Target sequence, a DUF222 domain-containing protein from Amycolatopsis sp.: MSSSLIRFPSLAEIRRANPVEAAEIARQLARIYNECDALFGVLAAKVETEGVKVVYQYLNAALWLDDVTQIGPAAAKRIVIRGKAVNSSHTLDGTEVPAIAPLAGIAARAGQITPAHVDEIVATMTKVPATVSARDRAGAEKILVDLARQAKPLEVRKAGDRLLNTFDPDGPEPKDPPERPKRELSFQEHGDGTATLKGKLDNLAYAQLRAALDPLAKPHSTKEEGRDTRSQWERHADALVDLIRLAMTVDEIP

Starting binder, a 65-residue minibinder: SDKLYDLFIDFMMAIVRGEKEKAKEVFKEFEKEFEKVKKENPDSEEFYGLASLFKEDFKDLKKNS

Folding the sequences together gives this model.
Amino acid sequence: MSSSLIRFPSLAEIRRANPVEAAEIARQLARIYNECDALFGVLAAKVETEGVKVVYQYLNAALWLDDVTQIGPAAAKRIVIRGKAVNSSHTLDGTEVPAIAPLAGIAARAGQITPAHVDEIVATMTKVPATVSARDRAGAEKILVDLARQAKPLEVRKAGDRLLNTFDPDGPEPKDPPERPKRELSFQEHGDGTATLKGKLDNLAYAQLRAALDPLAKPHSTKEEGRDTRSQWERHADALVDLIRLAMTVDEIP
Amino acid sequence: SDKLYDLFIDFMMAIVRGEKEKAKEVFKEFEKEFEKVKKENPDSEEFYGLASLFKEDFKDLKKNS
Repeated sequence: MSSSLIRFPSLAEIRRANPVEAAEIARQLARIYNECDALFGVLAAKVETEGVKVVYQYLNAALWLDDVTQIGPAAAKRIVIRGKAVNSSHTLDGTEVPAIAPLAGIAARAGQITPAHVDEIVATMTKVPATVSARDRAGAEKILVDLARQAKPLEVRKAGDRLLNTFDPDGPEPKDPPERPKRELSFQEHGDGTATLKGKLDNLAYAQLRAALDPLAKPHSTKEEGRDTRSQWERHADALVDLIRLAMTVDEIP
Repeated sequence: SDKLYDLFIDFMMAIVRGEKEKAKEVFKEFEKEFEKVKKENPDSEEFYGLASLFKEDFKDLKKNS
């Protein structure tokens, strides 16, 4: 057989699986899912290279993919962005333009890493300075891909940040003392009687917020009312209101 | 822990750059830190994965030197 067939587990196989079998089924499904996303990316890169406007008659590959598959515009856009980053392309005169993360593309097409892993690797590789040698650039990507086979996307992002620090530790010095981190809190009132709060706090302020909020946000149950049915986010909102009520009723709180 | 990942990256970049003596030094520090974290978090599958990656790359260093 010159090609392989994809075998999907049946509903019955999934339902009767013991814990070991369930984990193997999950790994099998994950490999298929990862490979499908990667192959969508290859297809998107092909469409872009062949002439999305002239040959395929769409403004861009994401619109083409969404129209053909009904996968949704946001999902199609992510697939195309990922696919262009890991697949080579050509200039108008036919010169090959290498991908920014070709090793991630190889691993993704093999089903070994997830779309989220690819996104983190591409984000790091995009930030690698142009002055970094081809050897060091390829080595850095290989490190991240090897890690991605055994670690979660968050760990790949952390490793990427560390790698970037190894390339230019003597970056520009500030001319003035370091500025305080950006801090903000904004509000948007809605017509349904609610408001959205959006903010950014420095680490100390955030730690203090959580230290005050978390004890008040713990689930509580009583014999009269039973189990606390509030979600975590509802408990956080109620705790914030409690803190505000406390602050408004005590004149001597510092 | 963040220290283990920092040491992993430092080791791997030393390998990429051909800095064999630095790589050996970092690997020893990684082993020390790994045993410390393993003792504190004995069920961490994450750190066993890192140890495997470290071991294979160190083997490649000896083989290619």

The site was a largely helical surface of the target, with a hydrophobic patch of Ile143, Leu147, Ala159, Leu163 and Phe167 bordered by charged residues such as Asp136, Glu155, Lys158 and Arg162. The binder laid its first helix along this patch, while its third helix reached the target's Gln150. Every structure and outcome here was computed, and none was measured.

## Variant 1: K55R

The binder's Lys55, in helix 3, had no lasting contact with the target. The predicted consequence of K55R for complex formation was no difference. Arginine made no lasting contact either, and keeping a positive charge away from the interface probably altered little.

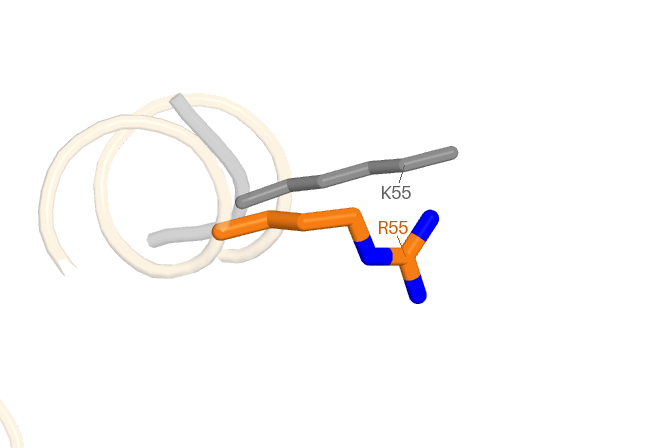
K55R, with no target residue near enough to draw; close-ups show old side chains in gray, new ones in orange and target residues in blue. Dashes in these pictures mark polar contacts in a single prediction; only those that persist from model to model count as bonds in the text.

## Variant 2: Y5N+D6W+D10Y+M12H

In binder helix 1, Tyr5 lay against the target's Leu147 and Glu155, Asp6 against Arg162, and Met12 against Ile143, while Asp10 formed a salt bridge with Arg162. This set was predicted to underperform the running best. The variant could not be placed reliably. Removing acids near an arginine and making nonpolar contacts more polar could both have hurt, but their effects were inseparable.

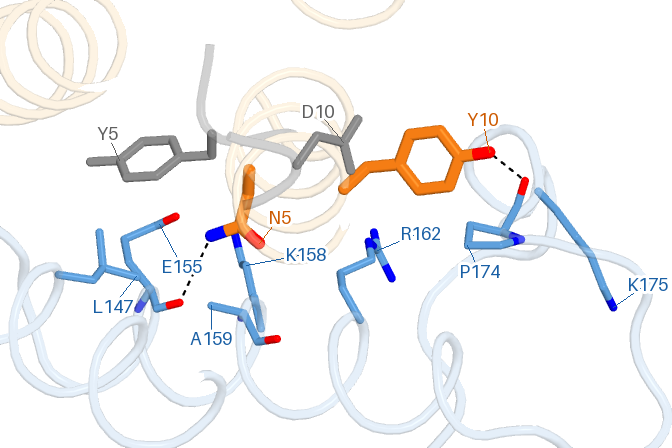
Y5N and D10Y, with target residues including Leu147, Glu155 and Arg162.

## Variant 3: M12F

The binder's Met12 rested on the target's Ile143. Modeling suggested that M12F left binding about unchanged. The pose was uncertain, however, so although phenylalanine preserves hydrophobic character, I could not say that it preserved the contact.

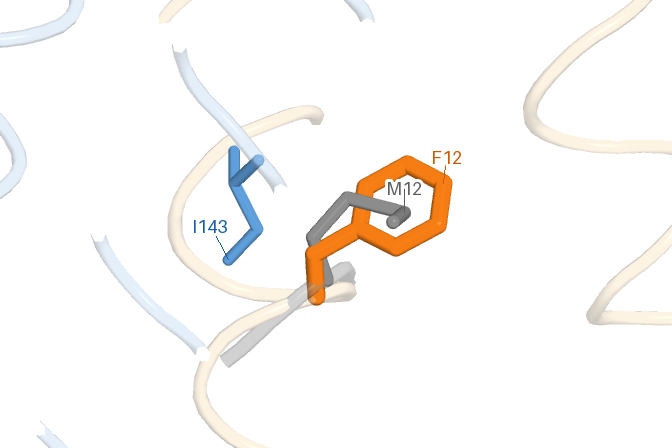
M12F beside the target's Ile143.

## Variant 4: D10S+V16F+R17M+L53I

The binder's Asp10 paired with the target's Arg162, Val16 sat over Gly139, and Leu53 met Gln150. Binder Arg17 formed a salt bridge with Asp136 and hydrogen-bonded to Thr166. The expected effect on complex formation was a loss, and no trustworthy pose emerged. Methionine cannot reproduce arginine's polar interactions, and phenylalanine may have crowded Gly139, but neither substitution was tested alone.

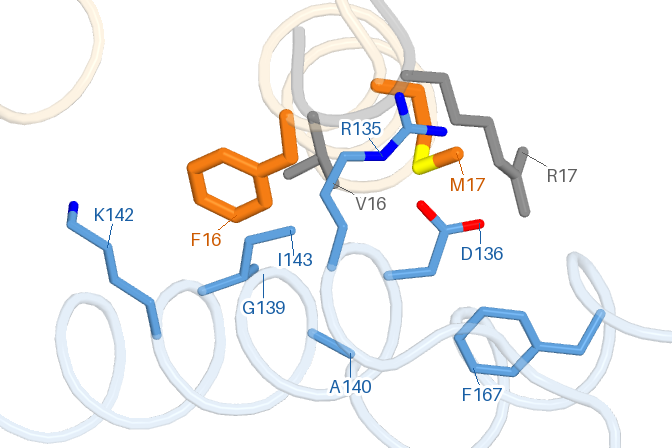
V16F and R17M laid onto the earlier pose, near the target's Arg135, Asp136 and Gly139.

## Variant 5: Y5L+M13Q+E46D+L53M

The binder's Tyr5 touched the target's Leu147 and Glu155, Met13 touched Ile143 and Phe167, and Leu53 touched Gln150; Glu46, in a loop, only grazed Glu155. The variant was predicted to match the running best, which stayed in place.

Leu5 now met the target's Lys158 and Ala159, Gln13 lay against Leu163 and hydrogen-bonded to Thr166, and Met53 reached Asp146 and Gln150. Asp46 made no lasting contact. Elsewhere, binder Asp6 gained a salt bridge to Arg162, while Arg17 lost its bond to the Thr166 backbone and approached the like-charged Arg135. Gains and losses may have canceled.

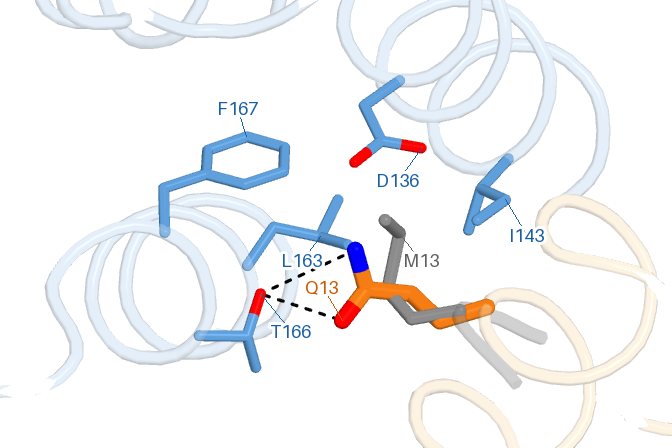
M13Q among the target's Ile143, Leu163, Thr166 and Phe167.

## Variant 6: D10E

The binder's Asp10 was salt-bridged to the target's Arg162. The modeled complex suggested that D10E did not change binding. Glu10 lost the bridge, but binder Asp2 switched from Lys158 to Arg162, and Tyr5 left Leu147 and hydrogen-bonded to Glu155. Arg162 apparently could take its partner from more than one position.

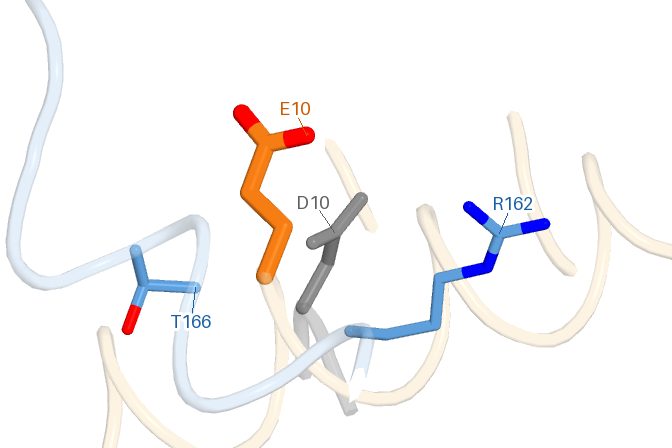
D10E with the target's Arg162 and Thr166.

## Variant 7: V16E

The binder's Val16 covered the target's Gly139. For V16E, the prediction was a loss in complex formation. No reliable pose was available to inspect. Glycine lets a neighboring helix approach closely, and a carboxylate there would probably shed water without compensation, perhaps also being repelled by the target's Asp136.

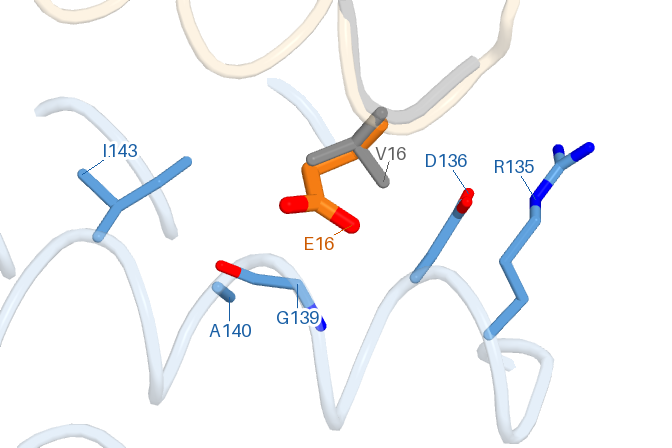
V16E laid onto the earlier pose, near the target's Asp136, Gly139 and Ile143.

## Variant 8: Y5F+D10A+M13Q+L50I

The binder's Tyr5 contacted the target's Leu147 and Glu155, Asp10 contacted Arg162, and Met13 contacted Ile143 and Phe167; Leu50 brushed Leu147 and Gln150. The set fell behind the running best in predicted binding, and its placement was uncertain. M13Q had been tolerated in variant 5, so either its effect depended on its neighbors or the other substitutions were responsible.

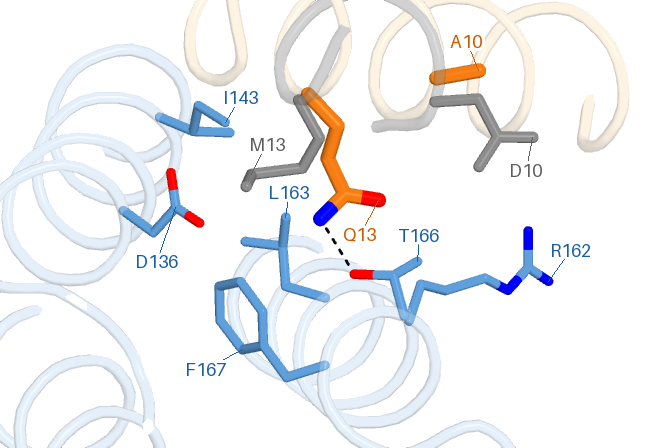
M13Q and D10A, with target residues including Ile143, Arg162 and Phe167.

## Variant 9: D57A

The binder's Asp57, in helix 3, made no persistent contact with the target. The model suggested that D57A tightened binding greatly, and it became the running best.

Ala57 made no persistent contact either. Binder Tyr5 shifted from Leu147 toward Lys158 and Ala159, and Asp6 replaced Asp10 in the salt bridge with Arg162. These shifts did not explain so large a gain. Alanine favors a helix much more than aspartate does, so I suspect a better-organized binder.

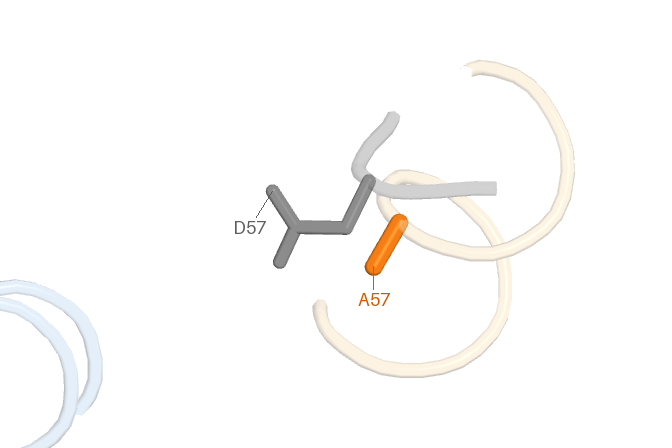
D57A, with no target residue near enough to draw.

## Variant 10: L53M

In the design now carrying D57A, binder Leu53 lay against the target's Asp146, Leu147 and Gln150. L53M made no appreciable difference to predicted complex formation and was not kept. Methionine retained Asp146 and Leu147 but lost Gln150. As in variant 5, this position seemed to accept a flexible hydrophobe of similar size.

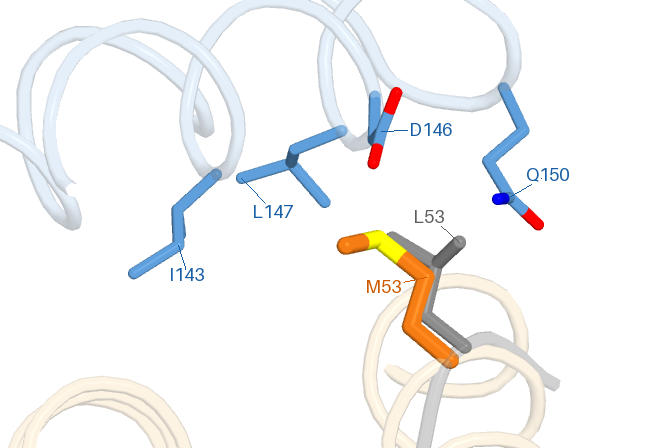
L53M facing the target's Asp146, Leu147 and Gln150.

## Variant 11: Y5A

The binder's Tyr5 spread across the target's Glu155, Lys158 and Ala159. Y5A was predicted to underperform the running best by a wide margin. Alanine touched only Arg162. Binder Phe8 lost Ile143, and Val16 traded its packing against Arg135 for a backbone hydrogen bond. Since leucine had been tolerated in variant 5, the missing ingredient was probably bulk rather than the ring itself.

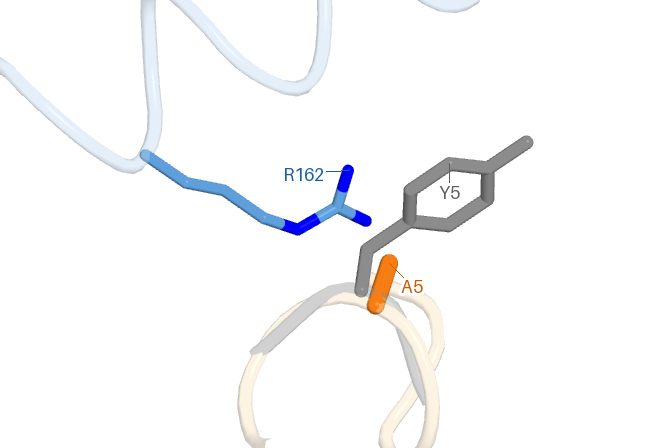
Y5A near the target's Arg162, with the old binder laid onto the new pose.

## Variant 12: M13V

The binder's Met13 reached the target's Asp136, Ile143, Leu163 and Phe167. Modeling suggested that M13V loosened binding greatly, and it gave no dependable pose. Valine is short and branches next to the backbone, so it probably could not span this patch. The glutamine tolerated in variant 5 shared methionine's reach, though not its hydrophobicity.

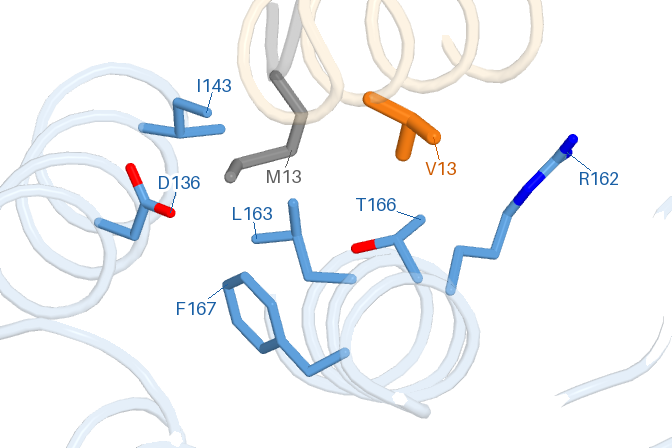
M13V with the target's Asp136, Ile143, Leu163 and Phe167.

## Variant 13: G49P

The binder's Gly49, early in helix 3, only skimmed the target's Gln150. The predicted consequence of G49P was a gain, and it joined D57A in the running best. Proline nestled against Gln150 and Ala151; binder Met13 also reached Ala140, while Tyr5 lost Glu155. Proline often suits the first turn of a helix, and here it plausibly added contact surface while restraining a flexible backbone.

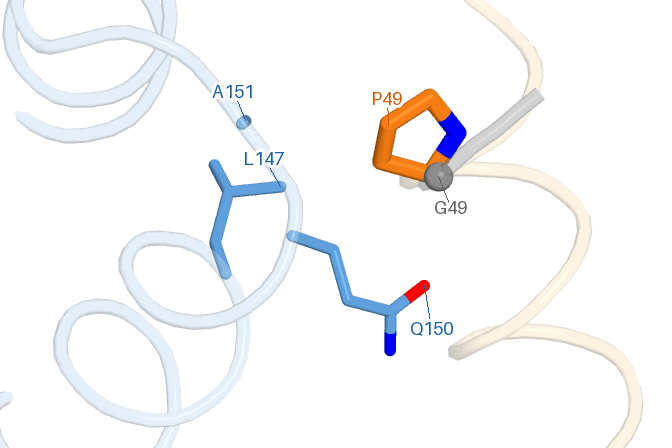
G49P beside the target's Leu147, Gln150 and Ala151.

## Variant 14: D2A+R17F+L50D+S52Y

The binder's Asp2 paired with the target's Arg162, while Arg17 lay along Arg135, paired with Asp136 and bonded to the Thr166 backbone. Binder Leu50 rested on Leu147, and Ser52 lightly touched Gln150. The set was predicted to fall far short of the running best, and its pose was unresolved. It removed salt-bridging side chains and put an acid against a leucine, any of which might have contributed.

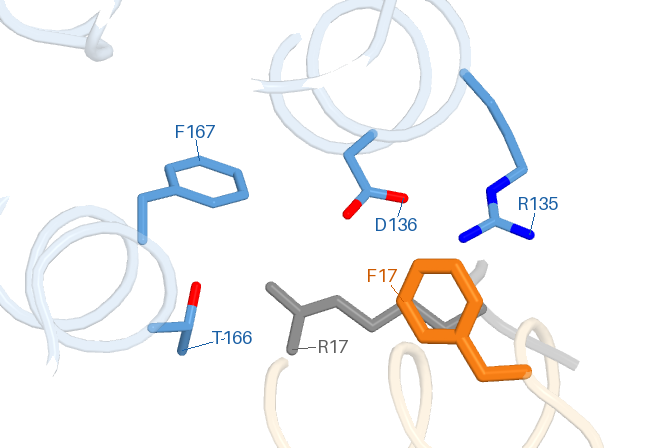
R17F laid onto the earlier pose, with the target's Arg135, Asp136, Thr166 and Phe167.

## Variant 15: K28V+K32A+F54V+E56A

None of these binder residues, Lys28 and Lys32 in helix 2 or Phe54 and Glu56 in helix 3, held a contact with the target. The modeled complex suggested that the set tightened binding, and it was carried forward. The new residues also stayed clear of the target, and binder Arg17 lost its bond to the Thr166 backbone. The contacts therefore offered no explanation. Altered internal packing or surface charge was possible, but no single substitution could be credited.

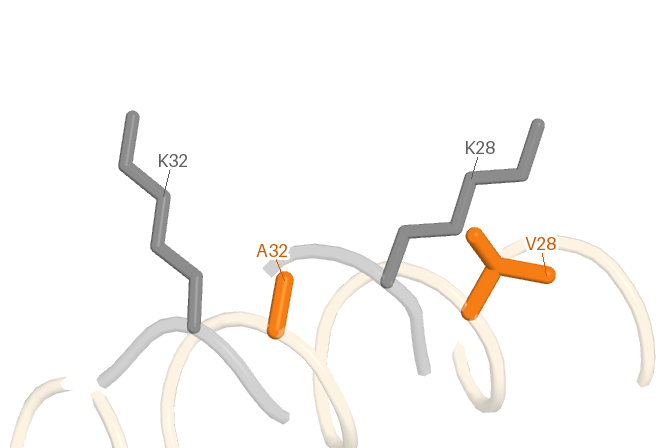
K28V and K32A, with no target residue near enough to draw.

## Variant 16: I9E+M13I+V16R+L50E

The binder's Ile9 sat against the target's Ala159, Arg162 and Leu163, and Met13 against Asp136, Ala140, Ile143, Leu163 and Phe167. Binder Val16 met Arg135 and Gly139, and Leu50 met Leu147. The expected result for complex formation was a large loss, and the variant could not be positioned with confidence. Charges replaced nonpolar contacts, including an arginine facing Arg135, and isoleucine repeated valine's branching at position 13. Any of these could have been costly.

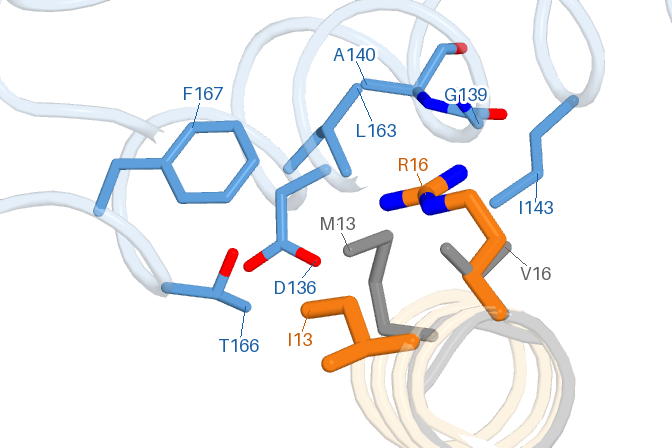
V16R and M13I laid onto the earlier pose, with target residues including Gly139, Ile143 and Phe167.

## The best design

Variant 15 was best overall, carrying K28V+K32A+G49P+F54V+E56A+D57A. It had a confidently modeled interface and was predicted to bind far better than the start.

Its sequence: SDKLYDLFIDFMMAIVRGEKEKAKEVFVEFEAEFEKVKKENPDSEEFYPLASLVKAAFKDLKKNS

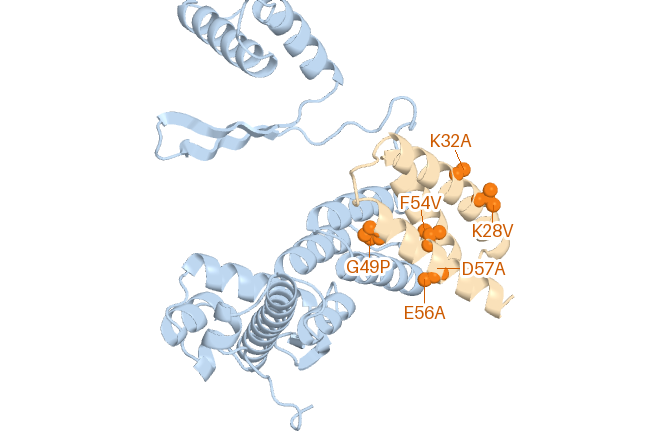
The whole final complex, with the target pale blue, the binder pale orange and side chains that differ from the start as orange spheres.

## What this target wants

The predictions favored keeping the hydrophobic face of binder helix 1: Phe8 and Met12 on the target's Ile143, Ile9 on Ala159 and Leu163, and Met13 reaching across to Phe167. Single substitutions argued for bulk at position 5, a long, unbranched side chain at 13, and no acid at 16, where valine covered Gly139.

Around that face, the best model paired binder Asp6 with the target's Arg162, Arg17 with Asp136, and Glu46 with Lys158, although none was tested alone. The bridge from binder Asp10 appeared dispensable.

In helix 3, the predictions favored proline at 49 against the target's Gln150 and Ala151, and accepted leucine or methionine at 53. Binder Leu50 covered Leu147, and Ser52 hydrogen-bonded to Gln150. Positions outside the interface mattered too, most clearly with alanine at 57.

The predictions argued against shortening the side chains at 5 and 13 and against glutamate at 16. Charges at 9 or 50 and loss of Arg17 also looked unfavorable, though that evidence came only from combined substitutions.